# Nanobody design against an Enterococcus IrrE N-terminal-like domain-containing protein

Target, an IrrE N-terminal-like domain-containing protein from Enterococcus: MNDFENLLDKVNSEVPVIELPLEEDTGYTGLYRNNRIYLDKTKSDRKKKVVLAEEFGHHKRTIGNILNYKDPEAWKEEWRARRYGIELLITLDDLLDCALNGCNNIYECSEHLNVTPEFFEDTLLHYFNKYGKYHYHRNFKFTFDNEFIFVESLKVFG

Starting nanobody binder, numbered sequentially: QVQLQESGGGLVQSGGSLRLSCAASRNILDFFRMGWYRQAPGNQRELVASIYGNGATFYVDSVKGRFTISRDIAENTVYLQMNSLNPEDTAVYYCKGYLAEEYGSREYWGKGTQVTVSS

Folding the sequences together gives this model.
């Protein structure tokens, strides 16, 4: 099973996921309504995966999970849903793996992680907003930038 | 209904410059993200540059330092300033807007504007 099918199996265990010609029929590229997630079946599996993660974030916010913010602005409300989907698909360990495989730009990283370039841009902005420019994870120092992530191995003192 | 209309394309010599405009039919601050994409014959449509609602910008490596995405909020217009053009930049350039709504998201595309860079 590919990445999308694996995510779909996981999400379907919590909320029904329905694939249809969504954009043509409704104008939406992804939709969460009445405790159901709707995806556009005409999109690539990569695109459907990132949209599925986003709509699952909307589901989690509805049931009062970690996305339960109070935020009056549409920008911040949408960002709350995206934060869940980003962390679901791309952890710090995934970013480390990307860096260790020599991926150093938006396109290389998005191909390596099997996400859209736009989703990887969202990821960079998210982790910069969450941790600031520098963050330490395992024995590595992460430097977040608009356009790439720079990761350095730290020496162990013992 | 959201309409995006690109303009500013044309024929230019290698090393030249063009500025593309994308006029939106609604407040561009309503978009989570707007961006420029391009599609050369035989290729898939590819991201070129993005601008987020908070003003953050992103560029792909092939255009970094040569292209600048910007916006004029009062005119509801997003721009792509393209400098030091080369034949590999030849493509139809599209404006895209990503709109988040209460129950879902929508993507809006312009019709595209042709950019041709002669050697």
């Amino acid at each position: 099973m590919n990445d999308f099918e694996n995510l779909l199996d996981k999400v379907n265990s919590e909320v029904p996921v329905i694939e249809l010609p969504l954009e043509e029929d409704t104008g939406y590229t992804g939709l969460y309504r009445n405790n159901r997630i709707y995806l556009d079946k005409t999109k690539s599996d990569r695109k459907k995966k990132v949209v599925l993660a986003e709509e699952f974030g909307h589901h989690k916010r509805t049931i009062g999970n970690i996305l339960n913010y109070k935020d009056p602005e549409a920008w911040k409300e949408e960002w709350r849903a995206r934060r869940y989907g980003i962390e679901l698909l791309i952890t710090l360990d995934d970013l480390l793996d990307c860096a260790l495989n020599g991926c150093n730009n938006i396109y290389e990283c998005s191909e390596h992680l099997n996400v859209t370039p736009e989703f990887f841009e969202d990821t960079l902005l998210h982790y910069f907003n969450k941790y600031g420019k520098y963050h330490y994870h395992r024995n590595f120092k992460f430097t977040f930038d608009n356009e790439f992530i720079f990761v350095e191995s730290l020496k162990v003192f013992g | 209904q959201v309409q995006l209309q690109e303009s500013g394309g044309g024929l230019v010599q290698s090393g030249g410059s063009l500025r593309l405009s994308c006029a939106a039919s609604r407040n561009i601050l309503d978009f989570f993200r707007m961006g420029w994409y391009r599609q050369a014959p035989g290729n898939q449509r590819e991201l070129v540059a993005s601008i987020y609602g908070n003003g953050a910008t992103f560029y792909v490596d092939s255009v970094k330092g040569r292209f600048t995405i910007s916006r004029d909020i009062a005119e509801n217009t997003v721009y792509l300033q393209m400098n030091s053009l080369n034949p590999e930049d030849t493509a139809v350039y599209y404006c895209k807007g990503y709109l988040a709504e209460e129950y879902g998201s929508r993507e809006y595309w312009g019709k595209g504007t042709q950019v041709t860079v002669s050697s």

All structures and binding changes here are computational predictions, not experimental observations.

Variant 1. F58M/S105T changes the starting binder. F58, in CDR2, rests against target I106, E121, L124 and N146, while S105, in CDR3, hydrogen-bonds to the target strand at T29 and G30. The predicted effect on binding is favorable, and both mutations are carried forward. M58 trades target I106 for L125, and T105 keeps the strand bonds. Flexible methionine may fit the leucines better, and β-branched threonine suits an extended backbone, but their contributions cannot be separated.

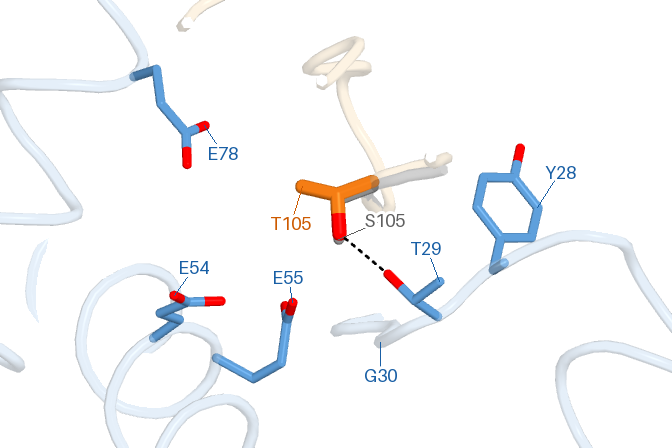
S105T beside target T29 and G30, with the old side chain gray, the new one orange and target residues blue. In every panel, a dashed line is a polar contact in that particular model; some don't hold up in repeat predictions, and the text doesn't count them.

Variant 2. Y52R/N54P alters CDR2. Y52 lies against target W79, D122 and L125 and hydrogen-bonds to the backbone and side chain of D122; N54 touches target W75. Predicted binding after these mutations is greatly reduced. R52 forms salt bridges with target E121 and D122 but loses W79 and the tyrosine's hydrogen bonds, while P54 stays against W75. Charge pairing may be a poor substitute for the aromatic ring, or proline may strain the loop.

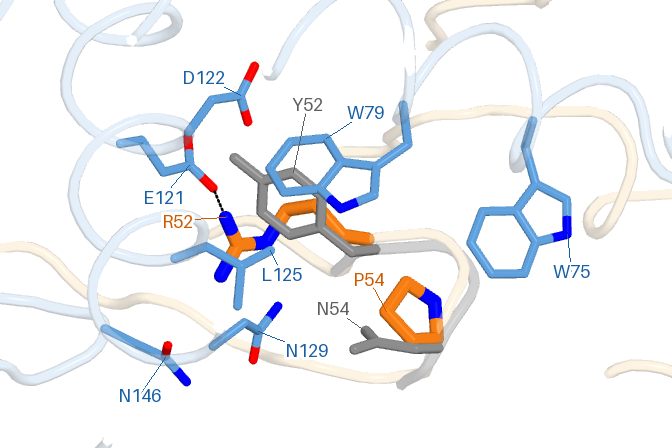
Y52R/N54P with target W75, W79, E121, D122 and L125.

Variant 3. F32Y/E101G changes a CDR1 ring nestled among target E78, W79, R82 and D122, and a CDR3 glutamate that hydrogen-bonds to target Y28. If we introduce this pair, the model gives looser binding. The binder's Y32 adds a hydrogen bond to target D122, but G101 only grazes the target, and binder T105 loses its backbone bonds to target T29. Weakened pairing along the strand may outweigh the new bond.

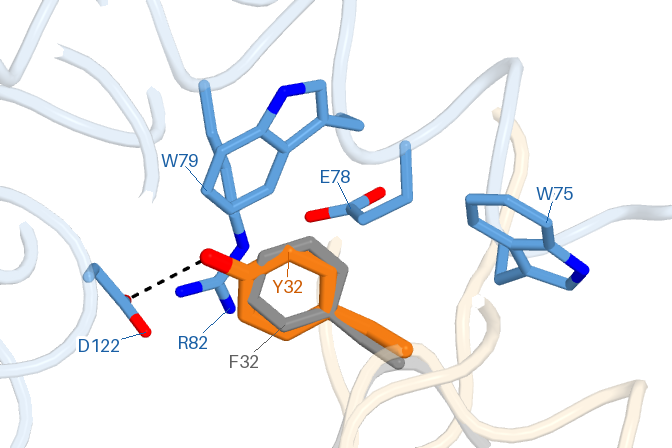
F32Y among target W75, E78, W79, R82 and D122.

Variant 4. N54K/E101T replaces the binder residues that contact target W75 and Y28, respectively. Predicted affinity stands far below that of the best design so far. Both contacts survive, including the hydrogen bond to Y28, yet binder T105 again loses its backbone bonds to target T29. As this accompanies both replacements of E101, the glutamate may help hold CDR3 in shape, though K54 could also contribute to the drop.

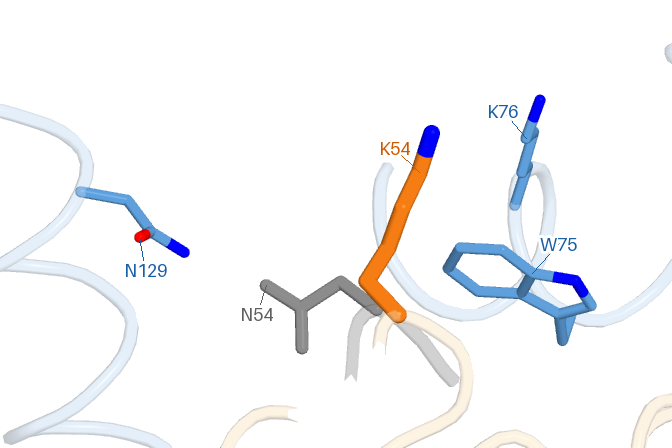
N54K near target W75, K76 and N129.

Variant 5. F31W/R33L alters CDR1. F31 only brushes target W75, while the binder's R33 lies against target E118, forms a salt bridge with D122 and sits near the like-charged R82. Relative to the best design so far, this makes a much poorer predicted binder. The model finds no reliable binding arrangement. Leucine cannot pair with the acidic surface, which is a plausible cause, although the larger tryptophan is not tested alone.

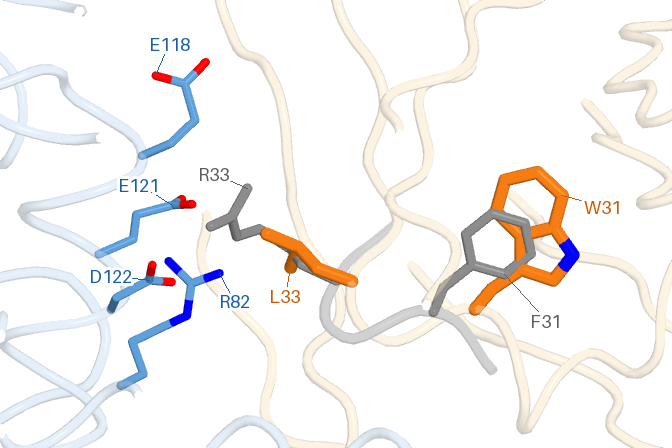
F31W/R33L laid onto the earlier design's pose, with target R82, E118, E121 and D122.

Variant 6. F32R/Y103S replaces the binder ring beside target E78, W79, R82 and D122, along with a CDR3 tyrosine that pairs its backbone with target Y32 and leans on target R33. The computed effect on binding is about neutral, and neither mutation is kept. R32 still lies against target W79 and R82, and its new salt bridge with E54 may offset repulsion from R82. S103 retains the backbone bond, suggesting that the tyrosine ring is dispensable.

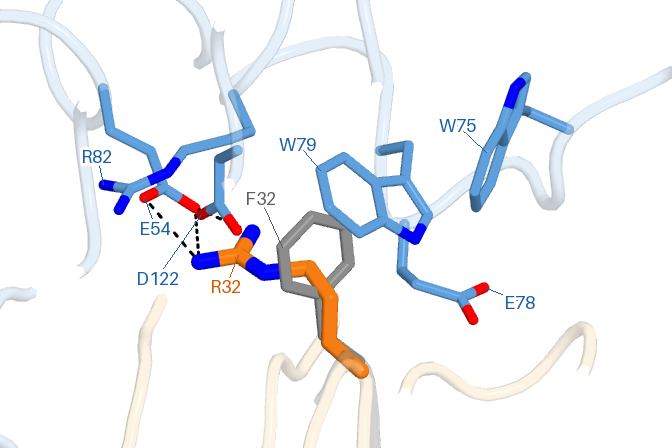
F32R with target E54, E78, W79, R82 and D122.

Variant 7. T57F/T105D changes a CDR2 residue whose backbone bonds to target N146, and the CDR3 threonine paired with target T29 and G30. Binding to the target is predicted to fall sharply. The backbone bonds persist at both positions, but D105 loses the side-chain bond to T29 and sits near target E55 and E78. Repulsion from these acids may outweigh its new salt bridge with target R82.

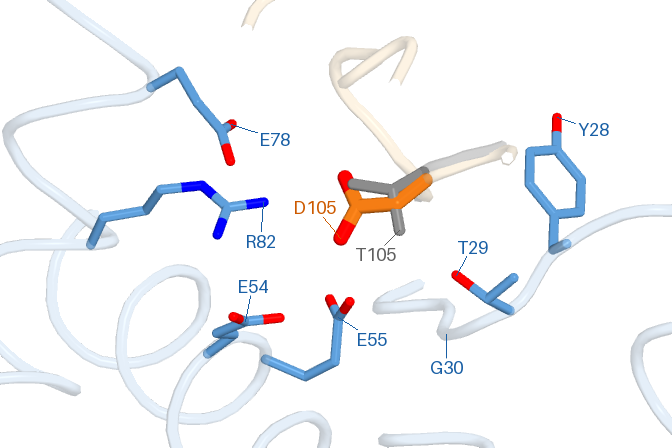
T105D with target T29, G30, E55, E78 and R82.

Variant 8. R33H/M58K replaces the binder arginine that pairs with target D122 and the methionine that meets target E121, L124, L125 and N146. With these mutations, we see much looser predicted binding. No dependable placement of the binder emerges. Histidine is shorter and mostly uncharged, so it probably cannot sustain the salt bridge, and lysine would bring a charge to the target's leucines.

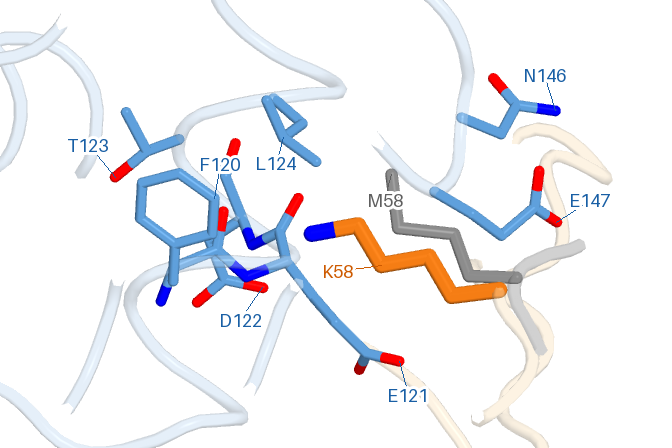
M58K laid onto the earlier design's pose, near target E121, L124, N146 and E147.

Variant 9. M58F/T105D restores the starting residue beside target L124 and L125, and replaces the threonine bonded to target T29 and G30. Modelled affinity stands well below that of the best design so far. F58 makes broader contact than methionine, adding target I106 and E147, while D105 lies near target E54, E55 and E78 without a salt bridge. T105D is shared with variant 7, which makes charge repulsion the likelier explanation.

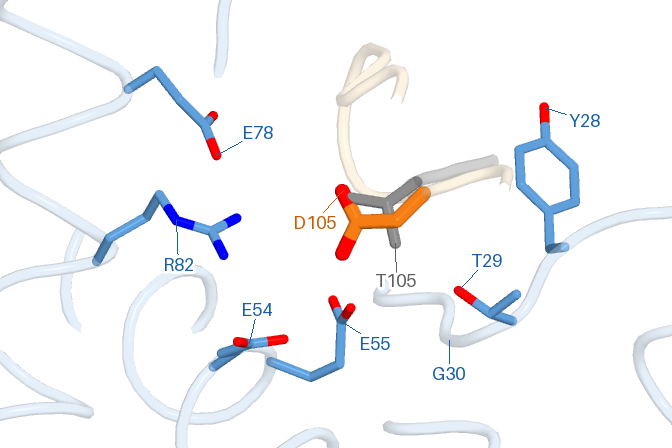
T105D with target T29, G30, E54, E55 and E78.

Variant 10. G53P/Y98Q changes a CDR2 glycine at the fringe of target W75, and a CDR3 tyrosine that hydrogen-bonds to target E54 and rests against R82. The pair is predicted to make the nanobody a far poorer binder. It docks differently, with both P53 and Q98 against target W75. Losing the tyrosine's contacts or stiffening the CDR2 turn could each disfavor the earlier arrangement.

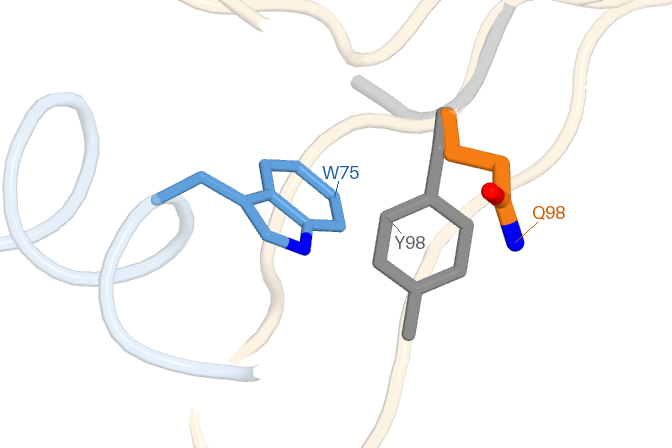
Y98Q near target W75, with the old binder laid onto the new pose.

Variant 11. Y52D/Y98D replaces the binder tyrosines that contact target W79, D122 and L125, and target E54 and R82, respectively. The predicted effect on binding is strongly detrimental. The model cannot settle on a complex. Both mutations remove an aromatic surface and put a negative charge where a hydroxyl could bond to a target acid, so lost packing and repulsion probably act together.

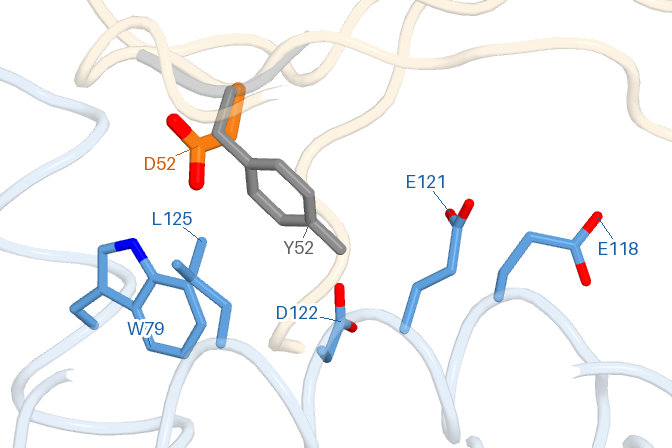
Y52D laid onto the earlier design's pose, with target W79, E121, D122 and L125.

Variant 12. N54L/T105F puts hydrophobic residues at the binder's contact with target W75 and its pairing with target T29 and G30. Computed binding after these mutations is much reduced. The binder's position is too uncertain to assign contacts. Phenylalanine lacks the threonine hydroxyl and may be too bulky beside the strand, while leucine may suit the CDR2 turn poorly.

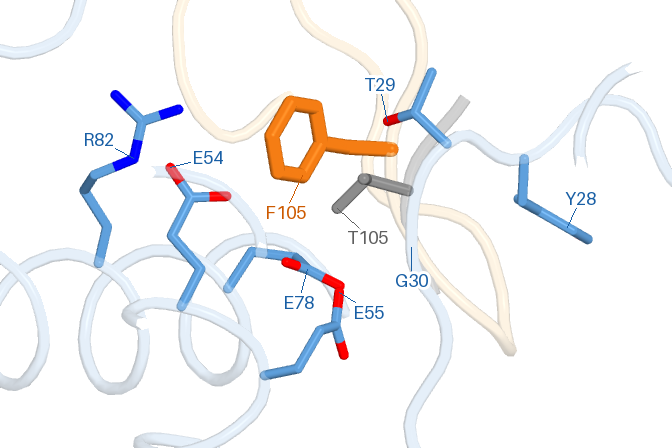
T105F with target Y28, T29, G30 and nearby E55 and E78.

Variant 13. N54I/G104D changes the asparagine next to target W75 and a CDR3 glycine in light contact with target Y28, G30 and L31. If we introduce both, the expected result is far looser binding. No credible docking is found. Glycine may let CDR3 approach the strand more closely than aspartate could, and β-branched isoleucine is often awkward in turns.

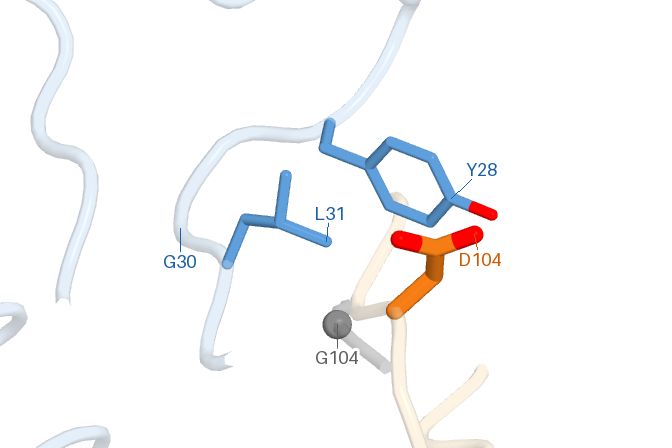
G104D laid onto the earlier design's pose, beside target Y28, G30 and L31.

Variant 14. G53Y/M58L alters the CDR2 glycine skimming target W75 and the methionine against target E121, L124, L125 and N146. Predicted affinity stands below that of the best design so far. Y53 only grazes target W75 and W79, L58 loses target L125, and binder N54 loses W75. The added ring seems to offer little, and leucine may lack methionine's reach.

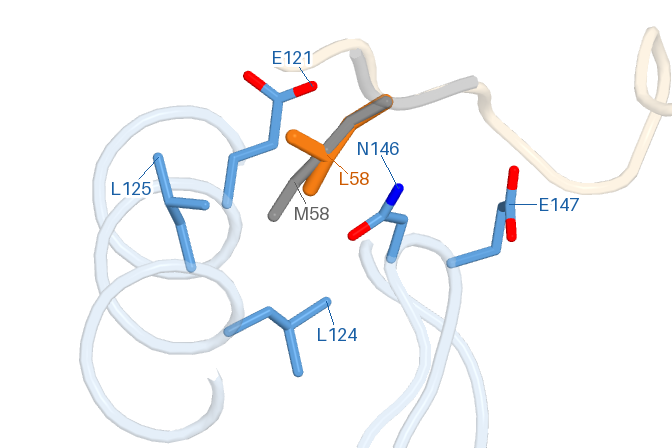
M58L with target E121, L124, L125 and N146.

Variant 15. R33P/Y59R replaces the CDR1 arginine at target E118 and D122, and a CDR2 tyrosine that touches target E147 and bonds to it through the backbone. Relative to the best design so far, the result is a much weaker predicted binder. As with the other replacements of binder R33, the model yields no trustworthy complex. This points to the lost salt bridge, though proline may also distort the backbone and Y59R could contribute.

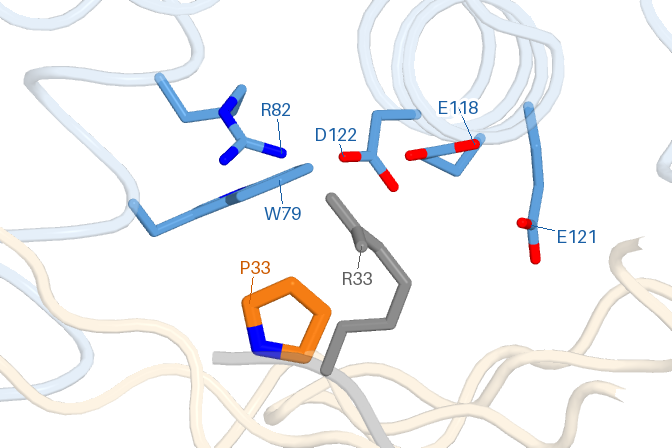
R33P with target R82, E118, E121 and D122.

Variant 16. N54S/Y103G shrinks the CDR2 residue against target W75 and the CDR3 residue that bonds to the backbone of target Y32 and touches target R33. The predicted effect on binding is favorable, and both mutations are kept. S54 still meets W75, and G103 retains the backbone bond while giving up target R33. The contacts do not explain the gain; smaller residues may let the loops settle with less strain.

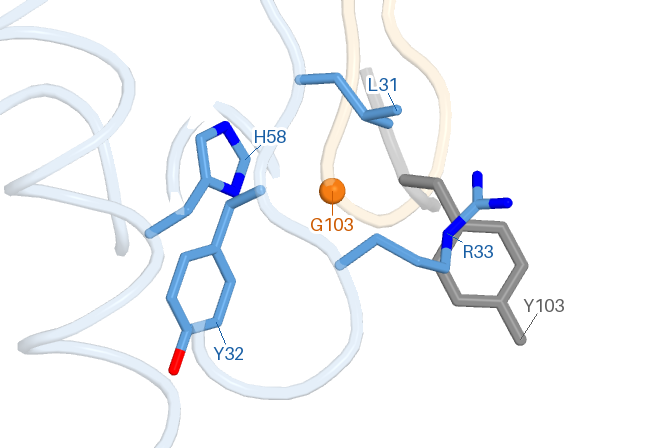
Y103G beside target L31, Y32, R33 and H58.

The best design overall carries N54S/F58M/Y103G/S105T and is predicted to bind better than the start, with a confidently modelled interface.

Final binder: QVQLQESGGGLVQSGGSLRLSCAASRNILDFFRMGWYRQAPGNQRELVASIYGSGATMYVDSVKGRFTISRDIAENTVYLQMNSLNPEDTAVYYCKGYLAEEGGTREYWGKGTQVTVSS

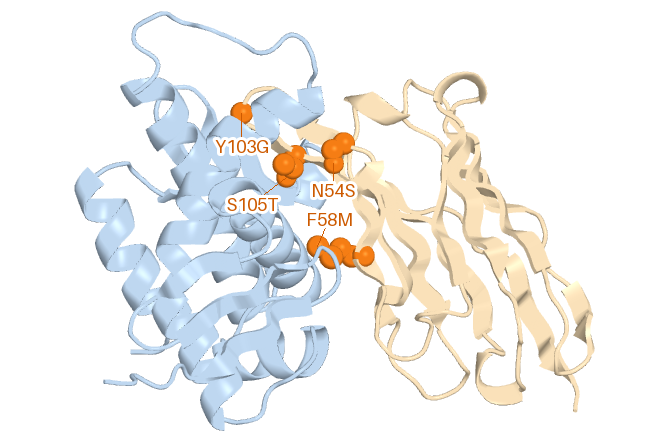
The final complex, with the target pale blue, the binder pale orange and side chains that differ from the start as orange spheres.

Because the mutations come in pairs, preferences at single positions are inferences. Against the target's helical E118–L125 surface, the predictions favor a positive binder R33 and an aromatic, hydrogen-bonding Y52, both engaging target D122, with flexible M58 against target L124 and L125. Binder F32 fits beside target W79 and R82, where arginine also appears tolerated. Binder Y37, L47, S50, V60, D61 and K64 supply further contacts and remain untested.

Along the target's T29–Y32 strand, the predictions favor backbone pairing through small CDR3 residues: G103, G104 and a neutral, hydroxyl-bearing T105. Binder R106 and E107 extend this contact to target Y28 and K47. Near target W75, they favor a small CDR2 turn with G53 and S54.

The predictions argue against replacing binder R33, Y52, Y98 or E101, and against acids at binder positions 52, 98, 104 and 105 on this largely acidic target. They also disfavor proline or bulky residues at 53 and 54, lysine at 58 and a large ring at 105. A new salt bridge or hydrogen bond is not enough on its own, since several variants gain one and still lose predicted affinity.